The binder covers a mostly helical surface of a DUF2384 domain-containing protein from Pseudomonadota, where nonpolar side chains lie among charged and polar ones. All structures and outcomes here are model predictions, and none comes from an experiment.

Target sequence: MQLQSIVTTPATFGAAISDEEAGALARTTVNLFKAWNLTDLEACILLGGMSARTWARWKTGAKEGGIGRIDRDLRTRMAHLMGIHKGLRYLFTEPARGYAWIRKPNVTFGGQSALDLMLRGEISDLSAMREWLDAERGAW

Starting binder sequence: MKEKFQREKELVRDFIKLVYGDPEDPKKPSPKELEIYVSLYLKFFGDHFSPEFIEFVLEVFPEFFKKNFRRRR

Backbone model:
Amino acid sequence: MQLQSIVTTPATFGAAISDEEAGALARTTVNLFKAWNLTDLEACILLGGMSARTWARWKTGAKEGGIGRIDRDLRTRMAHLMGIHKGLRYLFTEPARGYAWIRKPNVTFGGQSALDLMLRGEISDLSAMREWLDAERGAW
Amino acid sequence: MKEKFQREKELVRDFIKLVYGDPEDPKKPSPKELEIYVSLYLKFFGDHFSPEFIEFVLEVFPEFFKKNFRRRR
Repeated sequence: MQLQSIVTTPATFGAAISDEEAGALARTTVNLFKAWNLTDLEACILLGGMSARTWARWKTGAKEGGIGRIDRDLRTRMAHLMGIHKGLRYLFTEPARGYAWIRKPNVTFGGQSALDLMLRGEISDLSAMREWLDAERGAW
Repeated sequence: MKEKFQREKELVRDFIKLVYGDPEDPKKPSPKELEIYVSLYLKFFGDHFSPEFIEFVLEVFPEFFKKNFRRRR
């Protein structure tokens, strides 16, 4: 088996997501937001203004693959959120410390928390937080 | 280098736990669920595979490579 060929296989962000993968992604997001102790309103904002009804369906139906279609914008938001989680897990050996850090006021953010910045609600707010976390760990 | 590779193992296990619950549970994830997760993980983080990541995947999911990455040469 050629590891180089595996690395270059087009398993990239732009590749299509199957219905089963979409369900797994939704379930990951639900569990991540539980770990971040988000309210339903906060979750909906981070997901681009998702309706409370759709979010409720994700919380109850994500495991069964009943989340429906994930459009490109929502997929992009979920990818940034997973990248943020990865960055926190790199920075904080204890997972709970990373989850708590999300809500802590931070001088670097002008006294706002990371969550406050992300709750501005744009994809760019999520990508900026992801990039900030990657820079903090030295992009390793 | 070894610390970075061990860290990558922890990250993959963390994602498995986030999606499917405790990966130490012998019934979770099922082989099908594992395929779905690894495919999703590669789509989200795979643009820049490190040698440590590849080595980790080979250690943790040896059957994944046999099944999911056929050689074209």

The binder has 73 residues and three helices. Helix 1 lies along target T28, N31, M82, R89 and Y90, while helix 2 meets target F13, E21 and L25. Each round makes replacements in the working design, the best binder so far, and is compared with it.

## Round 1: L18F+F44L

Binder L18 in helix 1 rests on target T28, N31, L32 and H85, and F44 in helix 2 on target F13, L25, A79 and M82. Replacing both is predicted to be tolerated, without gain, so neither is kept. F18 reaches target A35 but leaves H85, and L44 leaves L25, so packing gains and losses may cancel.

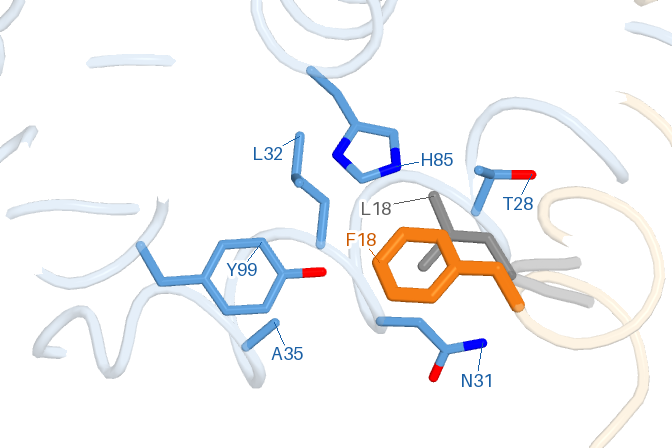
L18F beside target T28, N31, L32, A35 and H85, with the old side chain gray, the new one orange and target residues blue. Here and below, any dashes link polar atoms that lie close in one sampled model; some don't hold up in repeat predictions, and the text doesn't count them.

## Round 2: R7K+V19G+F44L

In helix 1, binder R7 hydrogen-bonds to the backbone of target R89, close to its like charge, and V19 touches target T28. F44 sits as before. Predicted affinity increases, and all three replacements enter the working design.

K7 keeps arginine's packing on target Y90 without crowding R89, G19 bonds through its backbone to target N31 as well as R27, and L44 retains phenylalanine's partners. The binder shifts, letting its Y37 and Y41 hydrogen-bond to target T28 and K86, respectively. Less repulsion and a closer approach may both help.

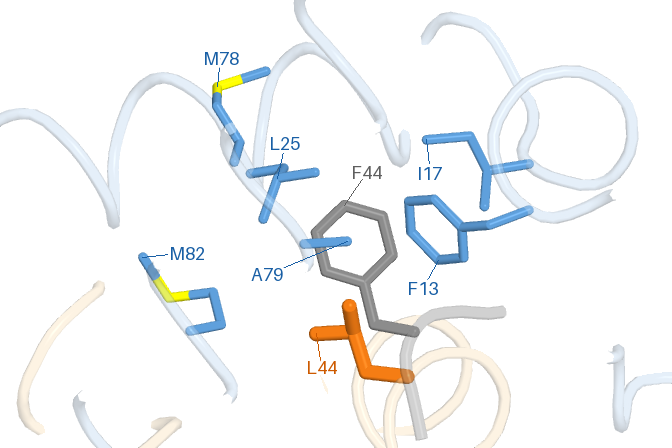
F44L among target F13, L25, A79 and M82.

## Round 3: G19P+K32E

Binder G19 makes backbone hydrogen bonds to target R27 and N31, and K32 in helix 2 forms a salt bridge with target E20. The pair is expected to reduce affinity and is dropped. P19 loses the R27 bond, perhaps because proline constrains the backbone, and E32 has the wrong charge for the bridge.

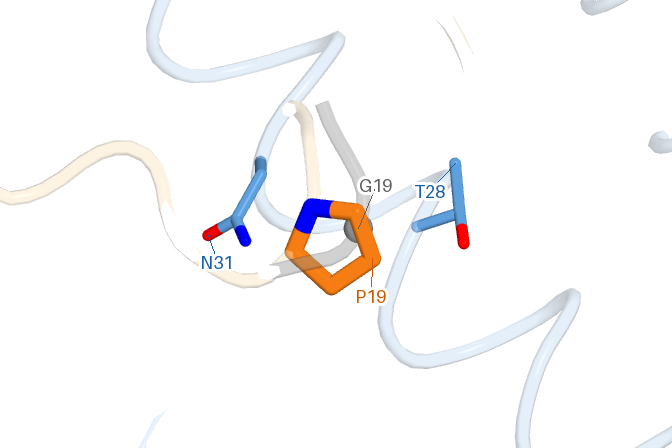
G19P near target T28 and N31.

## Round 4: L40K+K43R+F69Y

In helix 2, binder L40 contacts target F13, A24 and L25, while K43 pairs with target E21 and bonds to the A16 backbone. F69 in helix 3 grazes target Q2. Predicted affinity decreases sharply, and the set is discarded. K40 touches only target E21, R43 loses its bonds, and Y69 has no lasting contact. A charge facing the nonpolar patch is a plausible cause.

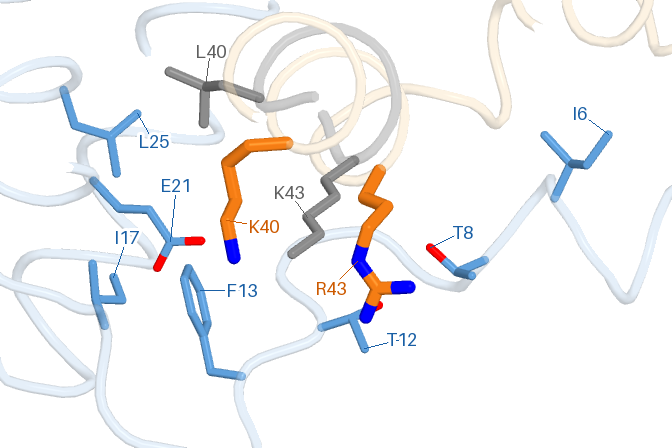
K43R and L40K with target F13, I17, E21 and L25.

## Round 5: R13E+F49L

Binder R13 in helix 1 has no steady partner, and loop residue F49 rests on target L3 and V7. Predicted affinity is essentially unchanged, and the working design stands. E13 is also free of the target and L49 only brushes target K86, suggesting that the phenylalanine's packing is dispensable.

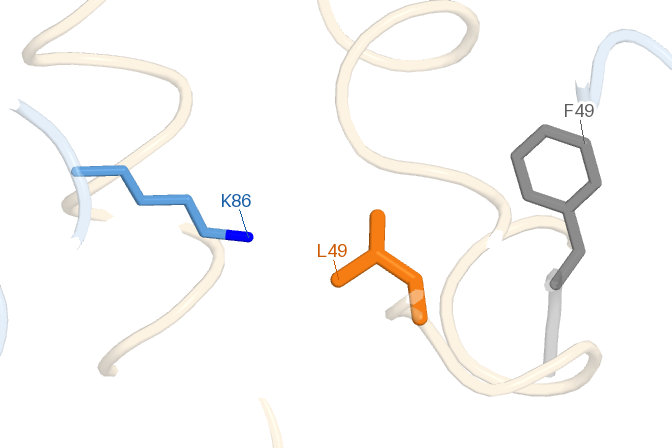
F49L near target K86, with the old binder laid onto the new pose.

## Round 6: L11Q+S39Q+F45M

Binder L11 in helix 1 leans on target K86 and Y90. In helix 2, S39 hydrogen-bonds to target E21, and F45 covers target M82, G83 and K86. The set is predicted to be tolerated but is not adopted. Q11 keeps only K86, and Q39 hardly meets E21. M45 still covers M82 and G83 and reaches target R130, so a long nonpolar side chain may substitute for the ring.

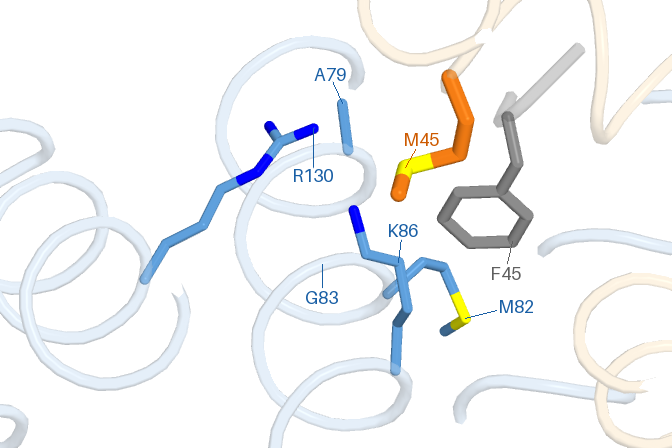
F45M against target M82, G83, K86 and R130.

## Round 7: S39R+L42M+F45A

Along helix 2, binder S39 bonds to target E21, L42 touches target I6, and F45 covers target M82, G83 and K86. This combination is computed to be unfavorable and is set aside. R39 gains a salt bridge with E21, but M42 leaves I6 and A45 merely grazes target R130. The lost packing probably outweighs the new charge pair.

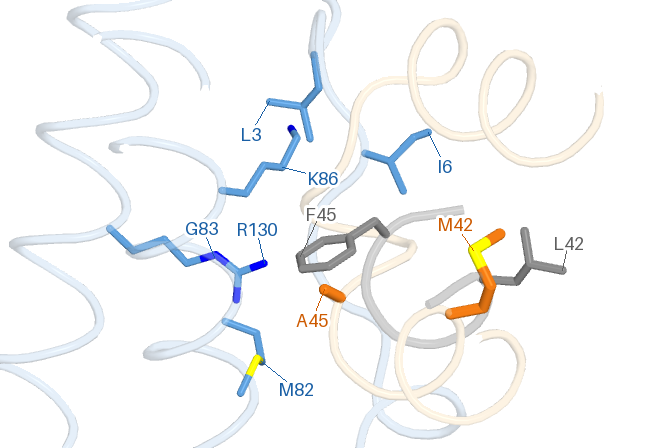
F45A and L42M with target I6, M82, G83 and K86.

## Round 8: Q6D+F49L

Binder Q6 in helix 1 makes no lasting contact, and F49 again rests on target L3 and V7. Together the replacements are expected to enhance affinity, and both are carried forward. D6 stays off the target and L49 only skims target K86, while binder E10 gains a salt bridge with target R89. F49L brought no gain alongside R13E, so D6 may help indirectly, though its contacts do not show how.

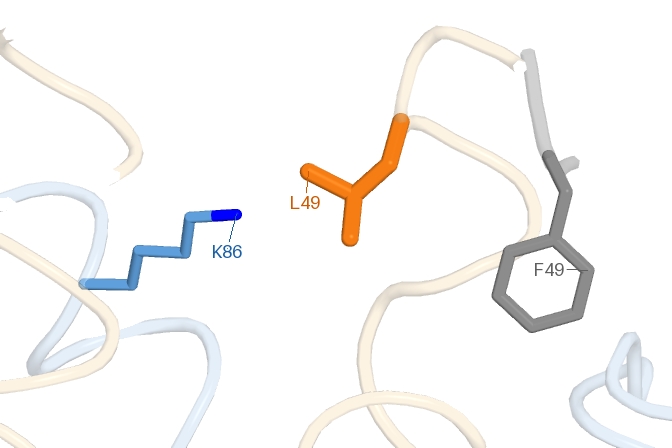
F49L and target K86, with the old binder superimposed on the new pose.

## Round 9: L40F+L58N

Binder L40 fits against target F13, E21, A24 and L25, and L58 in helix 3 lightly touches target M1 and L3. Predicted affinity decreases, so both leucines stay. F40 loses F13, and N58 has no steady partner. The rigid ring may fit less well than leucine, although asparagine could also disturb the binder's own packing.

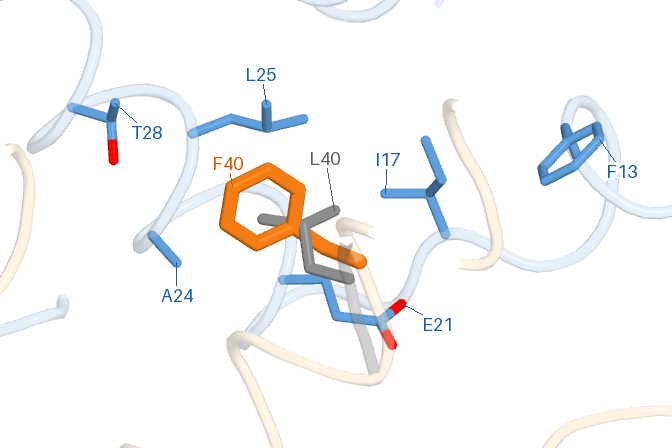
L40F beside target F13, E21, A24 and L25.

## Round 10: F15L+Y41D+R70T

Binder F15 in helix 1 spans target T28 and M82, Y41 in helix 2 hydrogen-bonds to target K86, and R70 in helix 3 grazes target Q2. The trio is predicted to be severely damaging and is rejected. L15 trades T28 for K86, D41 forms a salt bridge with K86, and T70 brushes target I6. The binder shifts, and the new bridge apparently cannot make up for the missing aromatic bulk.

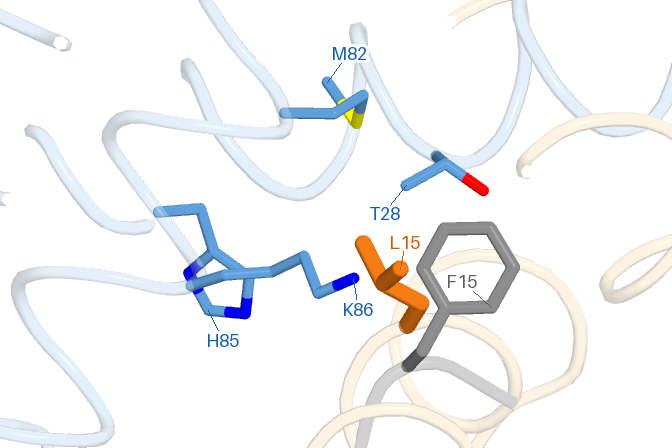
F15L among target T28, M82, H85 and K86.

## Round 11: K27W+Y37F+K43R

Binder loop residue K27 has no steady partner. Y37 in helix 2 touches target A24 and bonds to target R27, and K43 pairs with target E21. Predicted affinity holds about level, and nothing is kept. W27 and F37 both pack against target R27. R43 retains the E21 bridge and bonds to the target backbone at S5 and I6. Arginine can thus fit here, which points toward L40K in round 4.

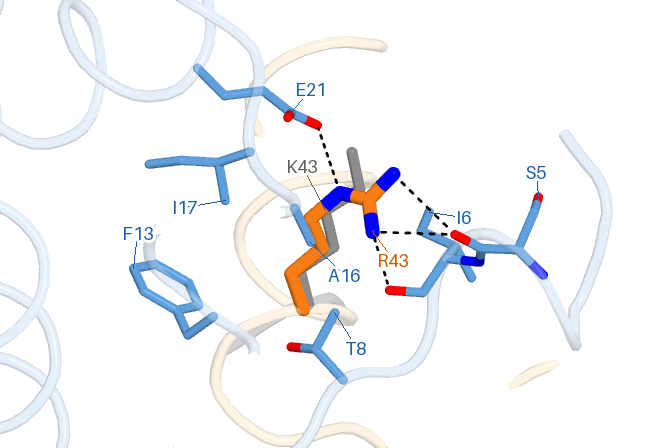
K43R with target S5, I6, T8, F13 and E21.

## Round 12: E10D+L58A

Binder E10 in helix 1 pairs with target R89, and L58 skims target M1 and L3. Shortening both is computed to be unfavorable, and the working design is retained. Neither new residue holds a contact. Aspartate may be too short for the bridge, and, as in round 9, removing L58 may loosen the binder's fold.

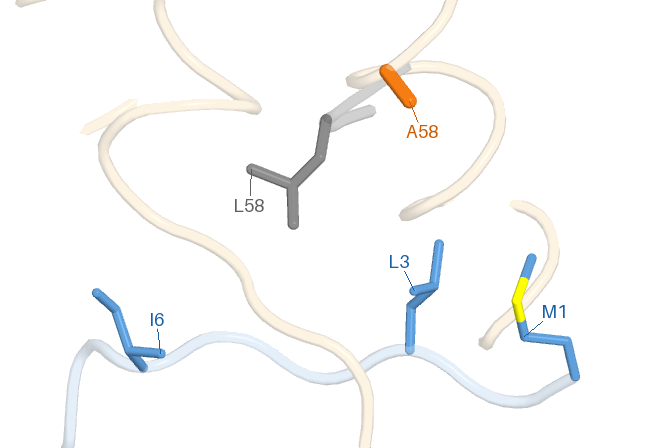
L58A near target M1, L3 and I6.

## Round 13: M1S+L18F

Binder M1 has no stable contact, while L18 lies on target T28, N31, L32 and H85. The pair is predicted to be advantageous and joins the working design. S1 remains free. F18 adds target A35 and, unlike in round 1, keeps H85, while binder Y20 gains a backbone bond to target R27. Fuller packing is the likely reason, though it seems to depend on the surrounding sequence.

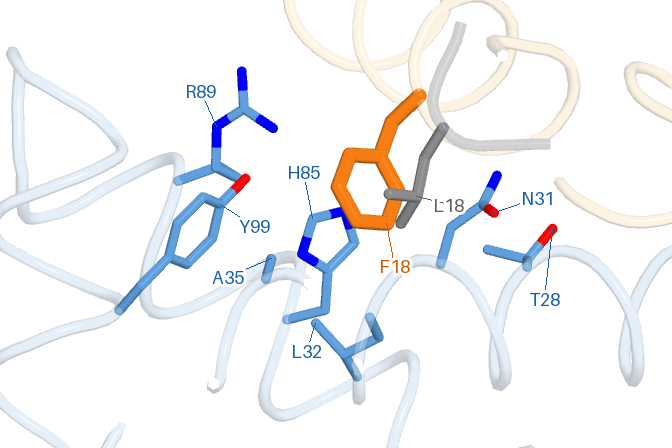
L18F amid target T28, N31, L32, A35 and H85.

## Round 14: L11K+Y41F+D47E

Binder L11 nestles against target K86, R89 and Y90, Y41 bonds to target K86, and loop residue D47 skims target V7 through P10. These replacements are expected to reduce affinity greatly and are dropped. K11 bonds to the R89 backbone but brings like charges together, F41 lacks the hydroxyl that reached K86, and E47 brushes target F13. Repulsion and the lost bond may both contribute.

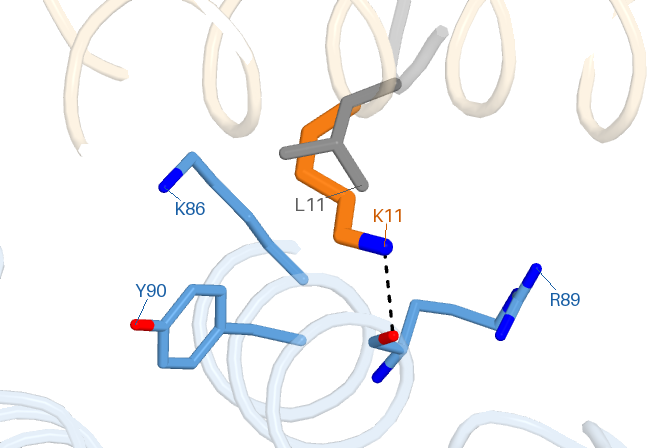
L11K next to target K86, R89 and Y90.

## Round 15: E8K+F45S

Binder E8 in helix 1 forms a salt bridge with target K86, and F45 covers target M82, G83 and K86. Predicted affinity decreases steeply, so neither replacement is kept. K8 has no partner, and S45 scarcely reaches target R130. Reversing the charge and removing the ring probably undo the hold around K86.

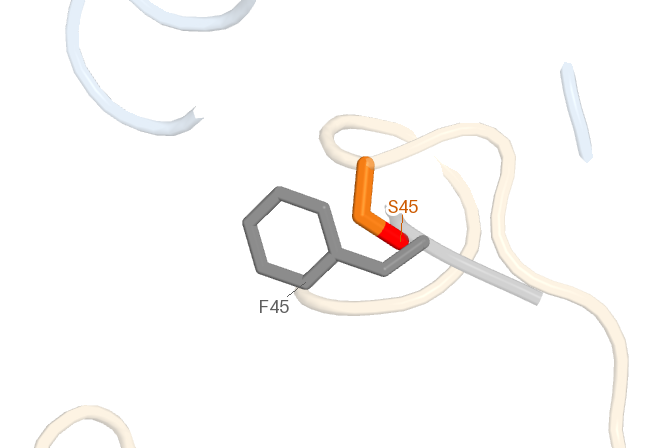
F45S, with the old binder laid onto the new pose and no target residue close enough to draw.

## Round 16: D14Q+F18S+L44Y

Binder D14 in helix 1 pairs with target R89, F18 fills the site around target L32 and H85, and L44 contacts target F13, A79 and M82. The set is computed to be highly unfavorable and is discarded. The binder cannot be placed reliably, so its new contacts are unknown. Lost charge, lost bulk at position 18 or crowding at position 44 could each be responsible.

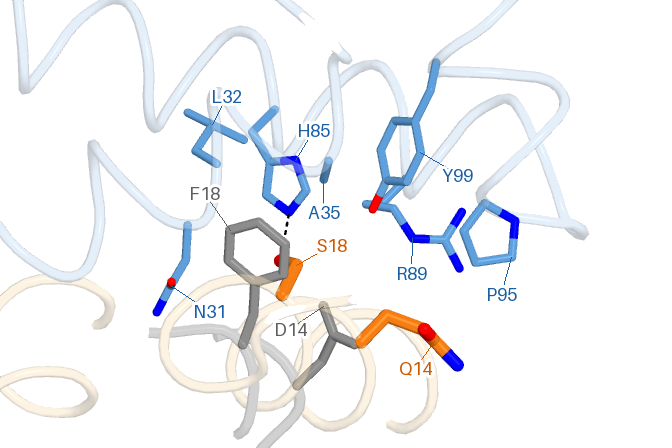
F18S and D14Q with target N31, L32, H85 and R89.

## What the predictions favor

The best design comes from round 13 and carries M1S+Q6D+R7K+L18F+V19G+F44L+F49L. Its interface is modelled with confidence, and its predicted affinity is far above that of the start.

Final binder sequence: SKEKFDKEKELVRDFIKFGYGDPEDPKKPSPKELEIYVSLYLKLFGDHLSPEFIEFVLEVFPEFFKKNFRRRR

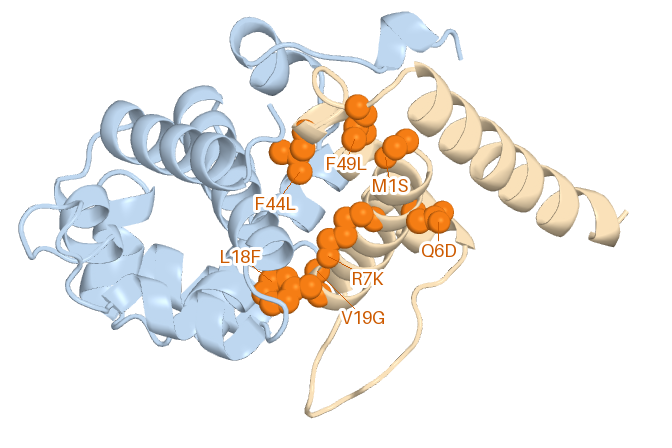
The whole final complex, with the target pale blue, the binder pale orange and side chains that differ from the start as orange spheres.

Because replacements came in groups, individual preferences are inferences. The predictions favor a nonpolar center: binder F15 and F18 over target T28, M82, L32 and H85, leucines at binder 40 and 44 against target F13, and phenylalanine or methionine at binder 45 over target M82 and G83. Glycine at binder 19 appears to let the backbone approach target R27 and N31.

Around that center, they favor complementary polar groups: binder E8 and Y41 for target K86, binder D14 for target R89, and lysine or arginine at binder 43 for target E21. Leucine suits binder 11 and 58, although glutamine is tolerated at 11.

The changes to avoid are lysine at binder 8, 11 or 40, phenylalanine at 40, proline at 19, small side chains at 18 or 45, and loss of Y41 or L58. In these models, a new salt bridge does not make up for lost packing.